A phenylalanine on one of the target's helices marked this site, with alanines, a leucine and a tyrosine nearby and charged residues around them. The target was an archaeal ribonuclease P protein component 2, from Candidatus Bathyarchaeota archaeon, and the binder was a 66-residue minibinder. All structures and binding effects here were computed, not measured, and may be mistaken.

Target sequence: MRDKVRRRYFALKIDSNEKISQKEFMDAVWETILRLYGEYGASKMGLTLINYDADKGLAIIRATHTEIDKFRAAIAFITGMAAKPAAVRIITVSGTLKALHKKIGIKTH

Starting binder: QESYYMKLRGRLILKQAYKVLRKLKKENIEAAKKLMERYVKLFKELGYSEESVKKVEKILEKAVNQ

A model of the two together, with the target as the first chain:
Amino acid sequence: MRDKVRRRYFALKIDSNEKISQKEFMDAVWETILRLYGEYGASKMGLTLINYDADKGLAIIRATHTEIDKFRAAIAFITGMAAKPAAVRIITVSGTLKALHKKIGIKTH
Amino acid sequence: QESYYMKLRGRLILKQAYKVLRKLKKENIEAAKKLMERYVKLFKELGYSEESVKKVEKILEKAVNQ
């Protein structure tokens, strides 16, 4: 590998009238990505769930930086999770987790 | 009927899908056409009106063909 793989960290807000579990959220994300990009395309995205807070509806996902437009498109298609109406908003994107946390003001108590 | 949330998502979807297709067509026009069809198909399945789907399809066709 000649170059280091660059990553981007997405802070996401899940908007729903119902509490969405980590599994329900990730299932919806993967279902949409697989439908759009197939198994090979999905494998290239380098998606890793870094953190999930069901009470606040907050998620942090890491993706390979070359795939961010595909990721943005995929999550914009999500209108439901486990048959519950739900939306995903991108709060911000950063190159490091430290910078992401600073932008969103998360306390680590 | 299209809710306020659906309209906002439709615009976001269109923006991101357009960018993806513009980049992909430069590398592989046939792959771009296939992805465009998948975007449009999923857009239809989400329950957007026929008018909205036709607008989206026309714009995404421009991304691939222009």

The binder met the site with its first two helices. Each candidate was made from, and compared with, the parent sequence, meaning the best design up to then.

The first candidate was Q16I/V20E/Y39V. On helix 1, Q16 had rested against target R72 and A73, and V20 against target D69 and K70. On helix 2, Y39 had touched target L36, A73 and F77 and hydrogen-bonded to Y37. This was a far poorer predicted binder, with no reliable placement. Valine lacks tyrosine's reach and hydroxyl, and glutamate near target D69 risks repulsion, so either could have contributed.

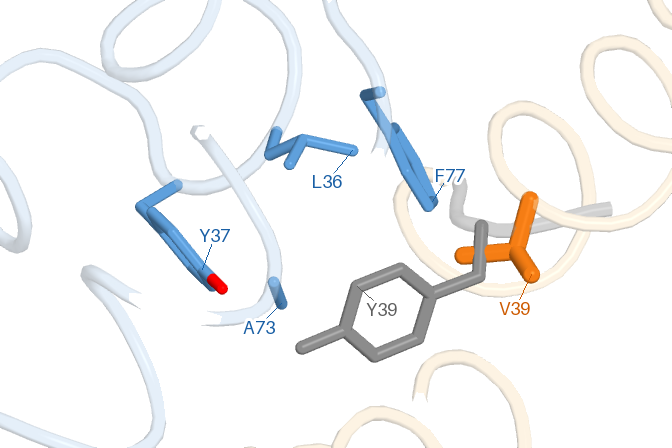
Y39V beside target L36, Y37, A73 and F77, with the old side chain gray, the new one orange and target residues blue. Here and below, any dashes link polar atoms that lie close in one sampled model; some don't hold up in repeat predictions, and the text doesn't count them.

E27V/Y39H/S52T changed the same tyrosine and two residues without lasting target contacts. The result was a poorer predicted binder whose position was uncertain. Histidine, shorter and more polar, probably could not fill the tyrosine's place.

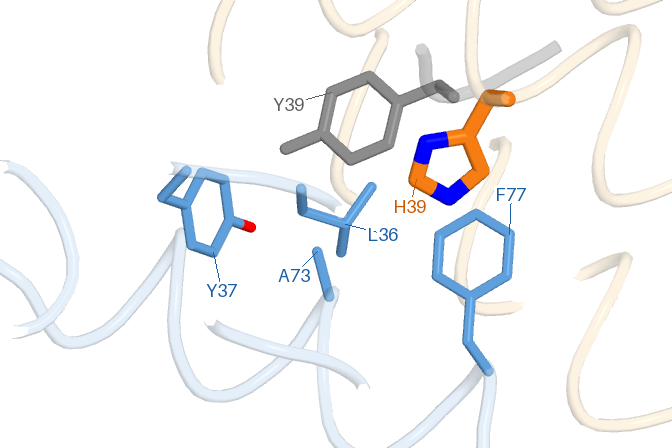
Y39H laid onto the parent's pose, with target L36, Y37, A73 and F77.

I13T altered a helix 1 residue that lay against target A76 and F77. It made a poorer predicted binder that could not be placed with confidence. Threonine keeps the branching but is smaller and polar, which likely suited this nonpolar patch badly.

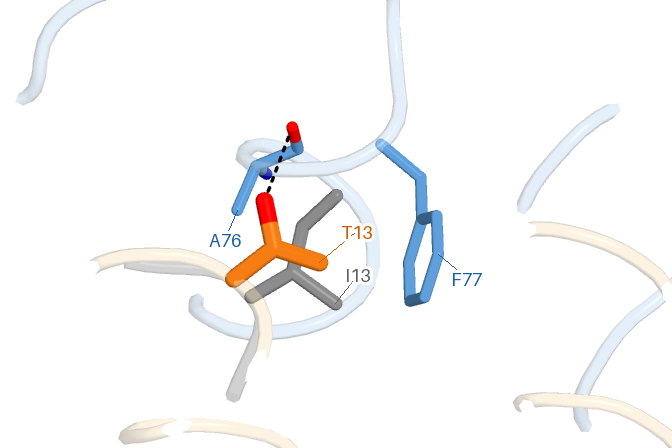
I13T with target A76 and F77.

Next came R9N/K23S/I29D/L46Y. R9 had hydrogen-bonded to the target's I78 backbone and touched A87, K23 had formed a salt bridge with target D69, L46 had touched target F77, and I29 had no regular partner. The candidate was a better predicted binder and became the parent sequence. N9 bonded to the target's A76 backbone, and Y46 to target T32 while still touching F77. S23 and D29 made no lasting contacts. The new hydrogen bonds may have helped, but no one change could be credited.

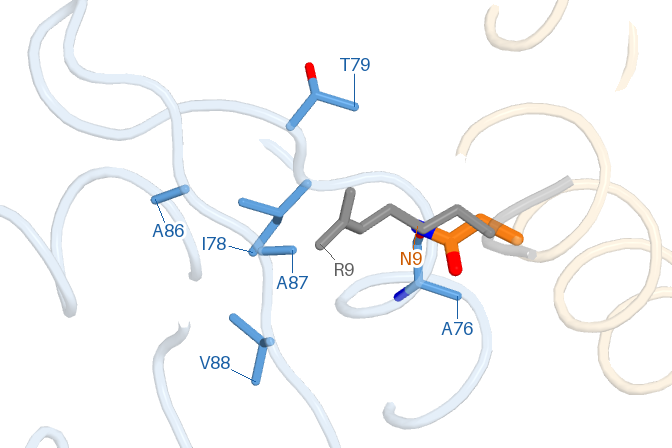
R9N with target A76, I78, T79 and A87.

Q16R/V20L/R38V revisited the residues facing target R72, A73, D69 and K70, and removed R38's hydrogen bond to the target's L36 backbone. A poorer predicted binder resulted, in a different pose. R16 now reached target A76, A87 and the I78 backbone, while L20 and V38 only grazed the target. A long arginine may have fitted badly beside target R72.

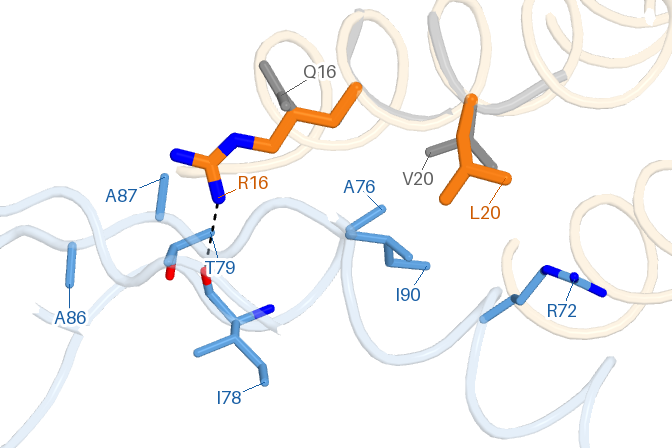
Q16R/V20L with the old binder laid onto the new pose, near target R72, A76, I78 and A87.

In N9E/L35F/Y46Q, the outgoing N9 had bonded to the target's A76 backbone, L35 had touched target Y37, and Y46 had met target T32 and F77. This too was a poorer predicted binder. The pose shifted: F35 stayed against target Y37 and Q46 bonded to target T79 and the F77 backbone, but E9 had no steady partner, and binder R38 and Y39 lost their hydrogen bonds. Those losses probably outweighed the gains.

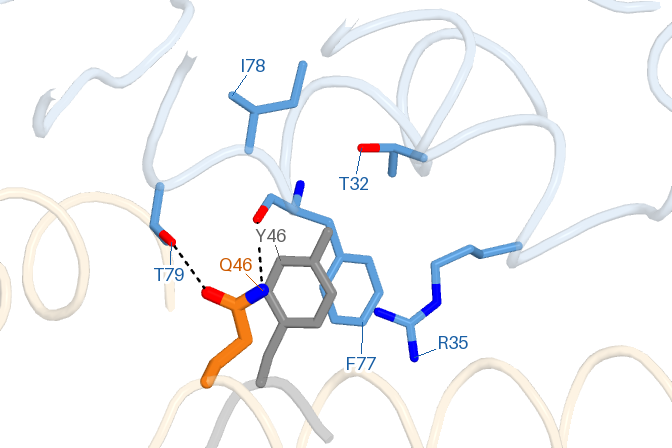
Y46Q with target T32, F77 and T79.

I13V/K19M/L35M changed I13 at target A76 and F77, K19 in its salt bridge with target D69, and L35 at target Y37. It was a far poorer predicted binder, and no dependable pose emerged. Reduced nonpolar contact and the missing charge were both plausible causes.

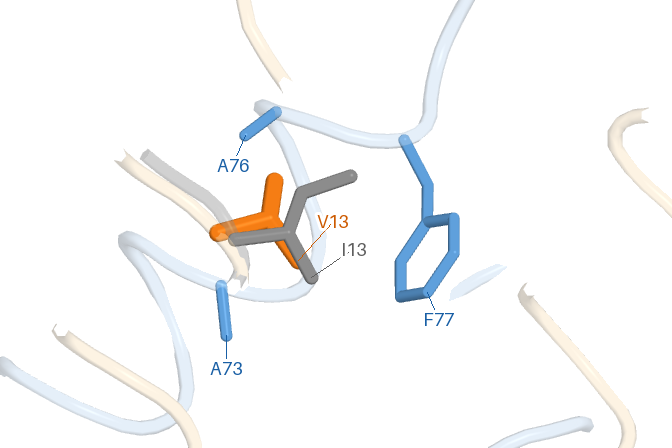
I13V laid onto the parent's pose, with target A73, A76 and F77.

Q16A shortened the side chain facing target R72 and A73. This single change gave a far better predicted binder and was carried forward. A16 kept both contacts and also touched target D69, although binder K19 lost its salt bridge in this model. Alanine favors helices, and its small size likely let helix 1 sit snugly against the target.

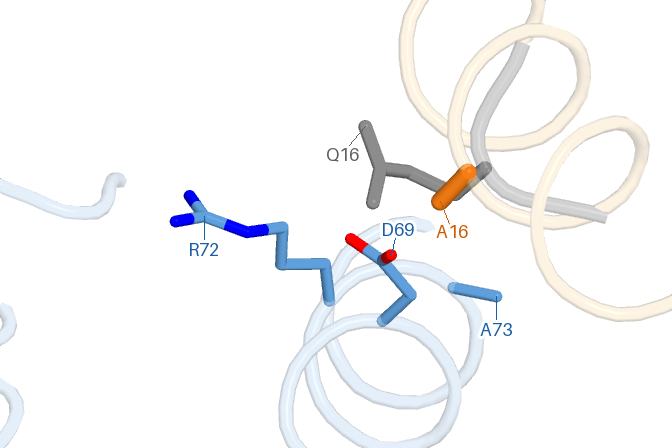
Q16A with target D69, R72 and A73.

Y5P replaced a tyrosine early in helix 1 that touched target A87. The candidate was a far poorer predicted binder. P5 still touched A87 and binder K19 regained its bridge, so the contacts explained little. Proline may have disturbed the helix, and it offered neither an aromatic ring nor a hydroxyl.

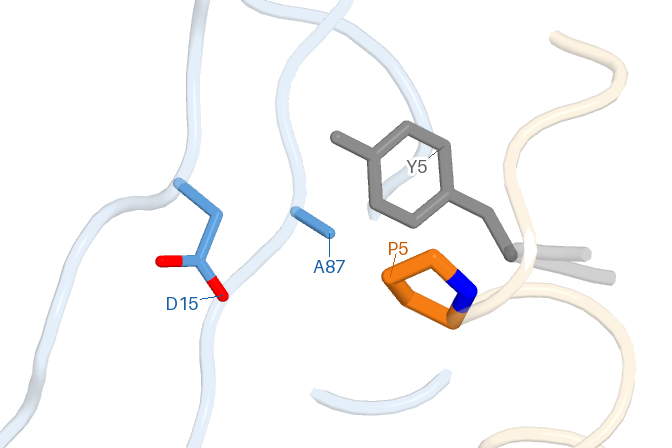
Y5P with target D15 and A87.

R38F exchanged the arginine bonded to the target's L36 backbone. On its own it made a far poorer predicted binder, without a trustworthy pose. A phenyl ring cannot donate a hydrogen bond to a backbone carbonyl, which was the likely problem.

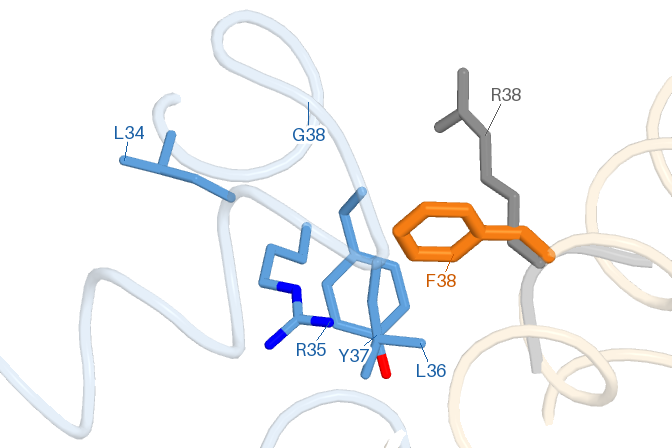
R38F laid onto the parent's pose, with target R35, L36 and Y37.

M6Q/A31E/Y46L changed two residues lacking regular contacts, along with the tyrosine at target T32 and F77. It was a better predicted binder and took over as the parent sequence. The restored L46 touched only target F77, and Q6 and E31 found no steady partners. Elsewhere, binder Y5 bonded to the target's D15 backbone and binder N9 to its I78 backbone. Helix 1 may have seated better; the bond to target T32 was apparently dispensable.

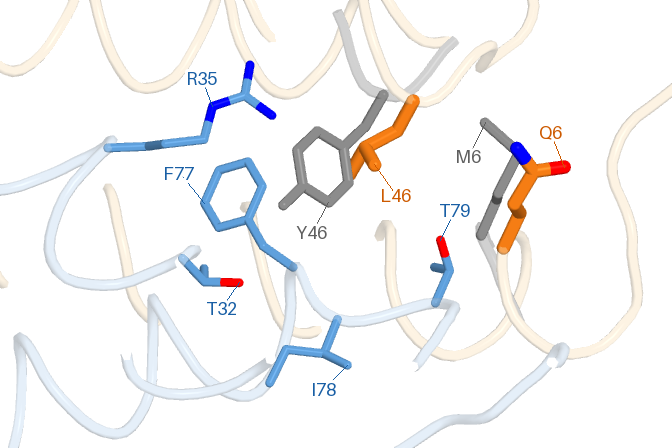
Y46L and M6Q with target T32, F77 and T79.

A17V/E45D/L46M/Y48V followed. A17 had brushed target A73, E45 had paired with target R35, L46 had touched target F77, and Y48 had grazed target T79. The outcome was a far poorer predicted binder. D45 kept the salt bridge, V17 and M46 both touched F77, and V48 had no lasting contact, while binder Y5 lost its backbone bond. Crowding around target F77 was possible, but the contacts gave no clear answer.

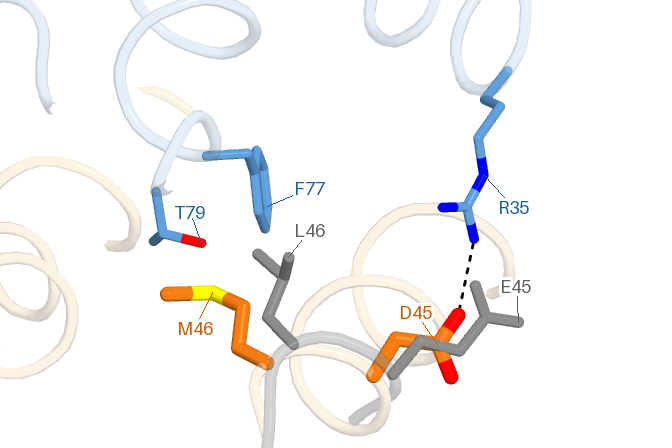
L46M and E45D with target R35, F77 and T79.

I13D/R38P/L42Q removed I13 from target A76 and F77, R38 from the target's L36 backbone, and L42 from target L36 and F77. This produced a far poorer predicted binder in another pose. D13 paired with target R72, Q42 met target I78 and T79, and P38 had no regular contact. Polar groups on the nonpolar face and a proline within helix 2 probably undid the original fit.

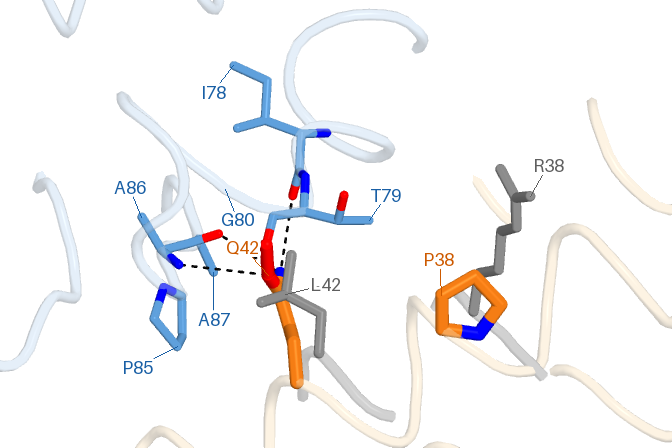
L42Q and R38P with the old binder laid onto the new pose, near target I78, T79 and A87.

In A16Y/L42R/E45Y, A16 had faced target R72 and A73, L42 had covered target L36 and F77, and E45 had bridged to target R35. The candidate was a poorer predicted binder. Y16 and R42 kept those contacts, and R42 paired with target E31, but it also lay close to the positive target R35, which Y45 no longer engaged. Repulsion there, or bulk at position 16, may have been costly.

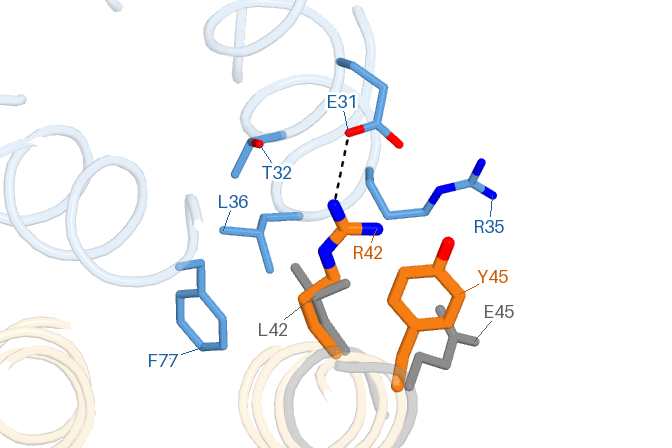
L42R and E45Y with target E31, R35, L36 and F77.

N9F/K19R/Y39K changed N9, bonded to the target's A76 and I78 backbone, K19, paired with target D69, and Y39, set among target L36, Y37, A73 and F77. It was a far poorer predicted binder that found no convincing position. Phenylalanine could not keep the hydrogen bonds, and lysine likely brought charge where a ring fitted.

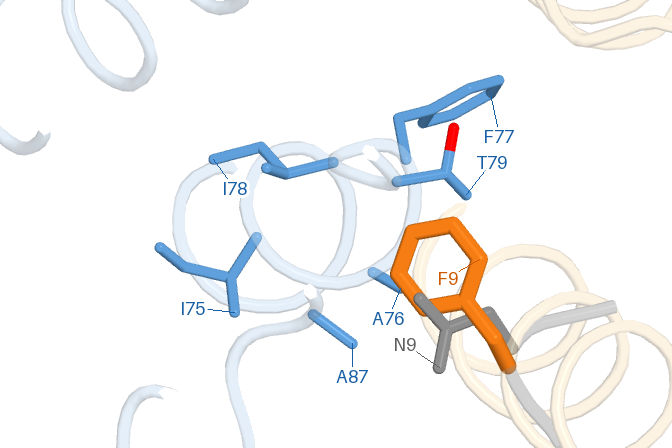
N9F laid onto the parent's pose, with target A76, I78 and T79.

M36L altered a helix 2 residue with no sustained target contact. A poorer predicted binder came out. The new leucine also stayed off the target, but binder Y5 lost its contacts with target D15. An indirect effect through the binder's own packing was possible.

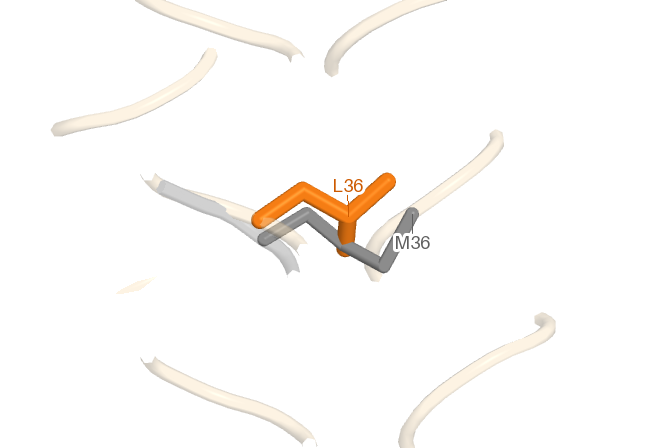
M36L, with no target residue close enough to be drawn.

N9D/A17M/R38F replaced both N9 and R38, with their bonds to the target backbone, and A17, which skimmed target A73. This was a far poorer predicted binder with no reliable pose. R38F had already been costly alone, and aspartate lacks asparagine's donor group, which may have added to the loss.

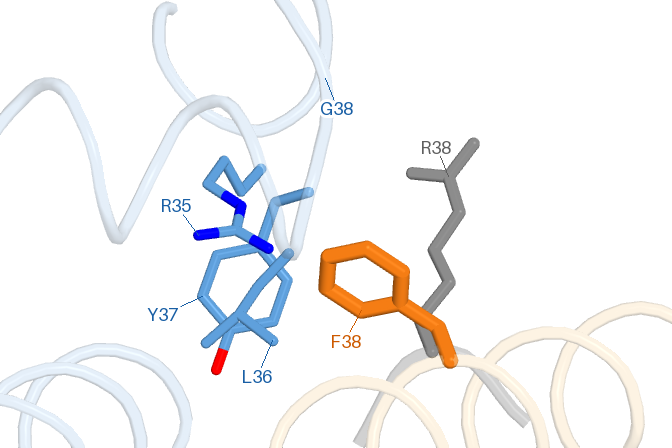
R38F laid onto the parent's pose, with target R35, L36 and Y37.

I13M/K19Y/L46M changed I13 at target A76 and F77, L46 at target F77, and K19 at target D69. The candidate proved a far poorer predicted binder. Both methionines kept their predecessors' contacts, but Y19 formed no lasting one. The lost salt bridge or a looser fit of the flexible methionines could have been responsible.

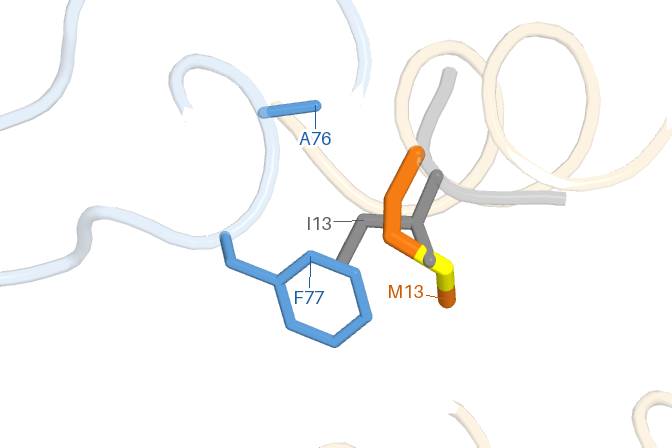
I13M with target A76 and F77.

F43L changed a helix 2 ring that lay against target F77. It gave a better predicted binder and was kept. L43 still touched F77, and binder Y5 and Q6 gained contact with target T79, while N9 lost its close packing with target A76. The smaller side chain may have let the binder settle more comfortably around F77.

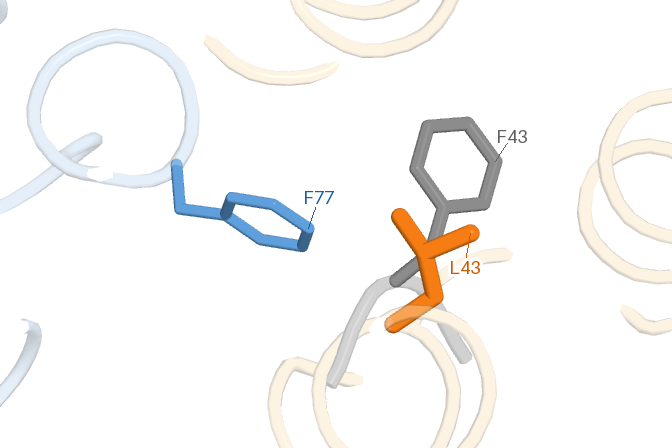
F43L with target F77.

That candidate was the best overall, a far better predicted binder than the start, with a confidently modelled interface. It carried M6Q/R9N/Q16A/K23S/I29D/A31E/F43L.

Final binder: QESYYQKLNGRLILKAAYKVLRSLKKENDEEAKKLMERYVKLLKELGYSEESVKKVEKILEKAVNQ

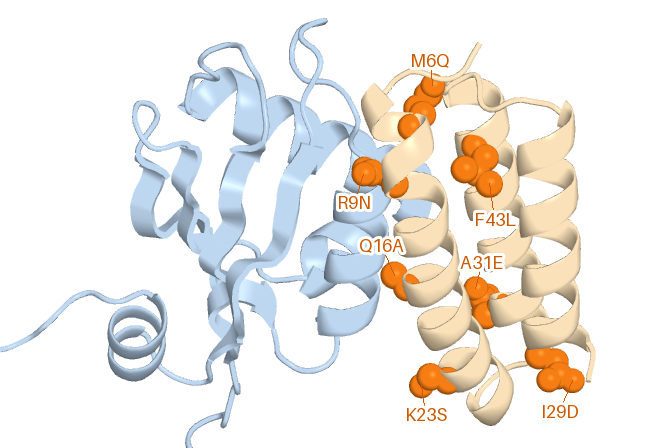
The final complex, with the target pale blue, the binder pale orange and side chains that differ from the start as orange spheres.

The predictions favored a close nonpolar fit around target F77, supplied by binder I13, Y39, L42, L43 and L46, with Y39 also hydrogen-bonding to target Y37. They favored a small alanine at binder position 16, opposite target R72 and A73. The single changes gave the firmest evidence, supporting isoleucine at 13, alanine at 16, leucine at 43, tyrosine at 5 and arginine at 38, as well as methionine at 36, away from the interface.

Around that center, the favored design reached the target backbone through binder Y5, N9 and R38, and paired binder K19 with target D69 and binder E45 with target R35, though positions 9, 19 and 45 were only varied alongside others. The predictions argued against polar or charged replacements at 13, 39 and 42, bulk at 16, proline in the contacting helices, and giving up hydrogen bonds to the target backbone.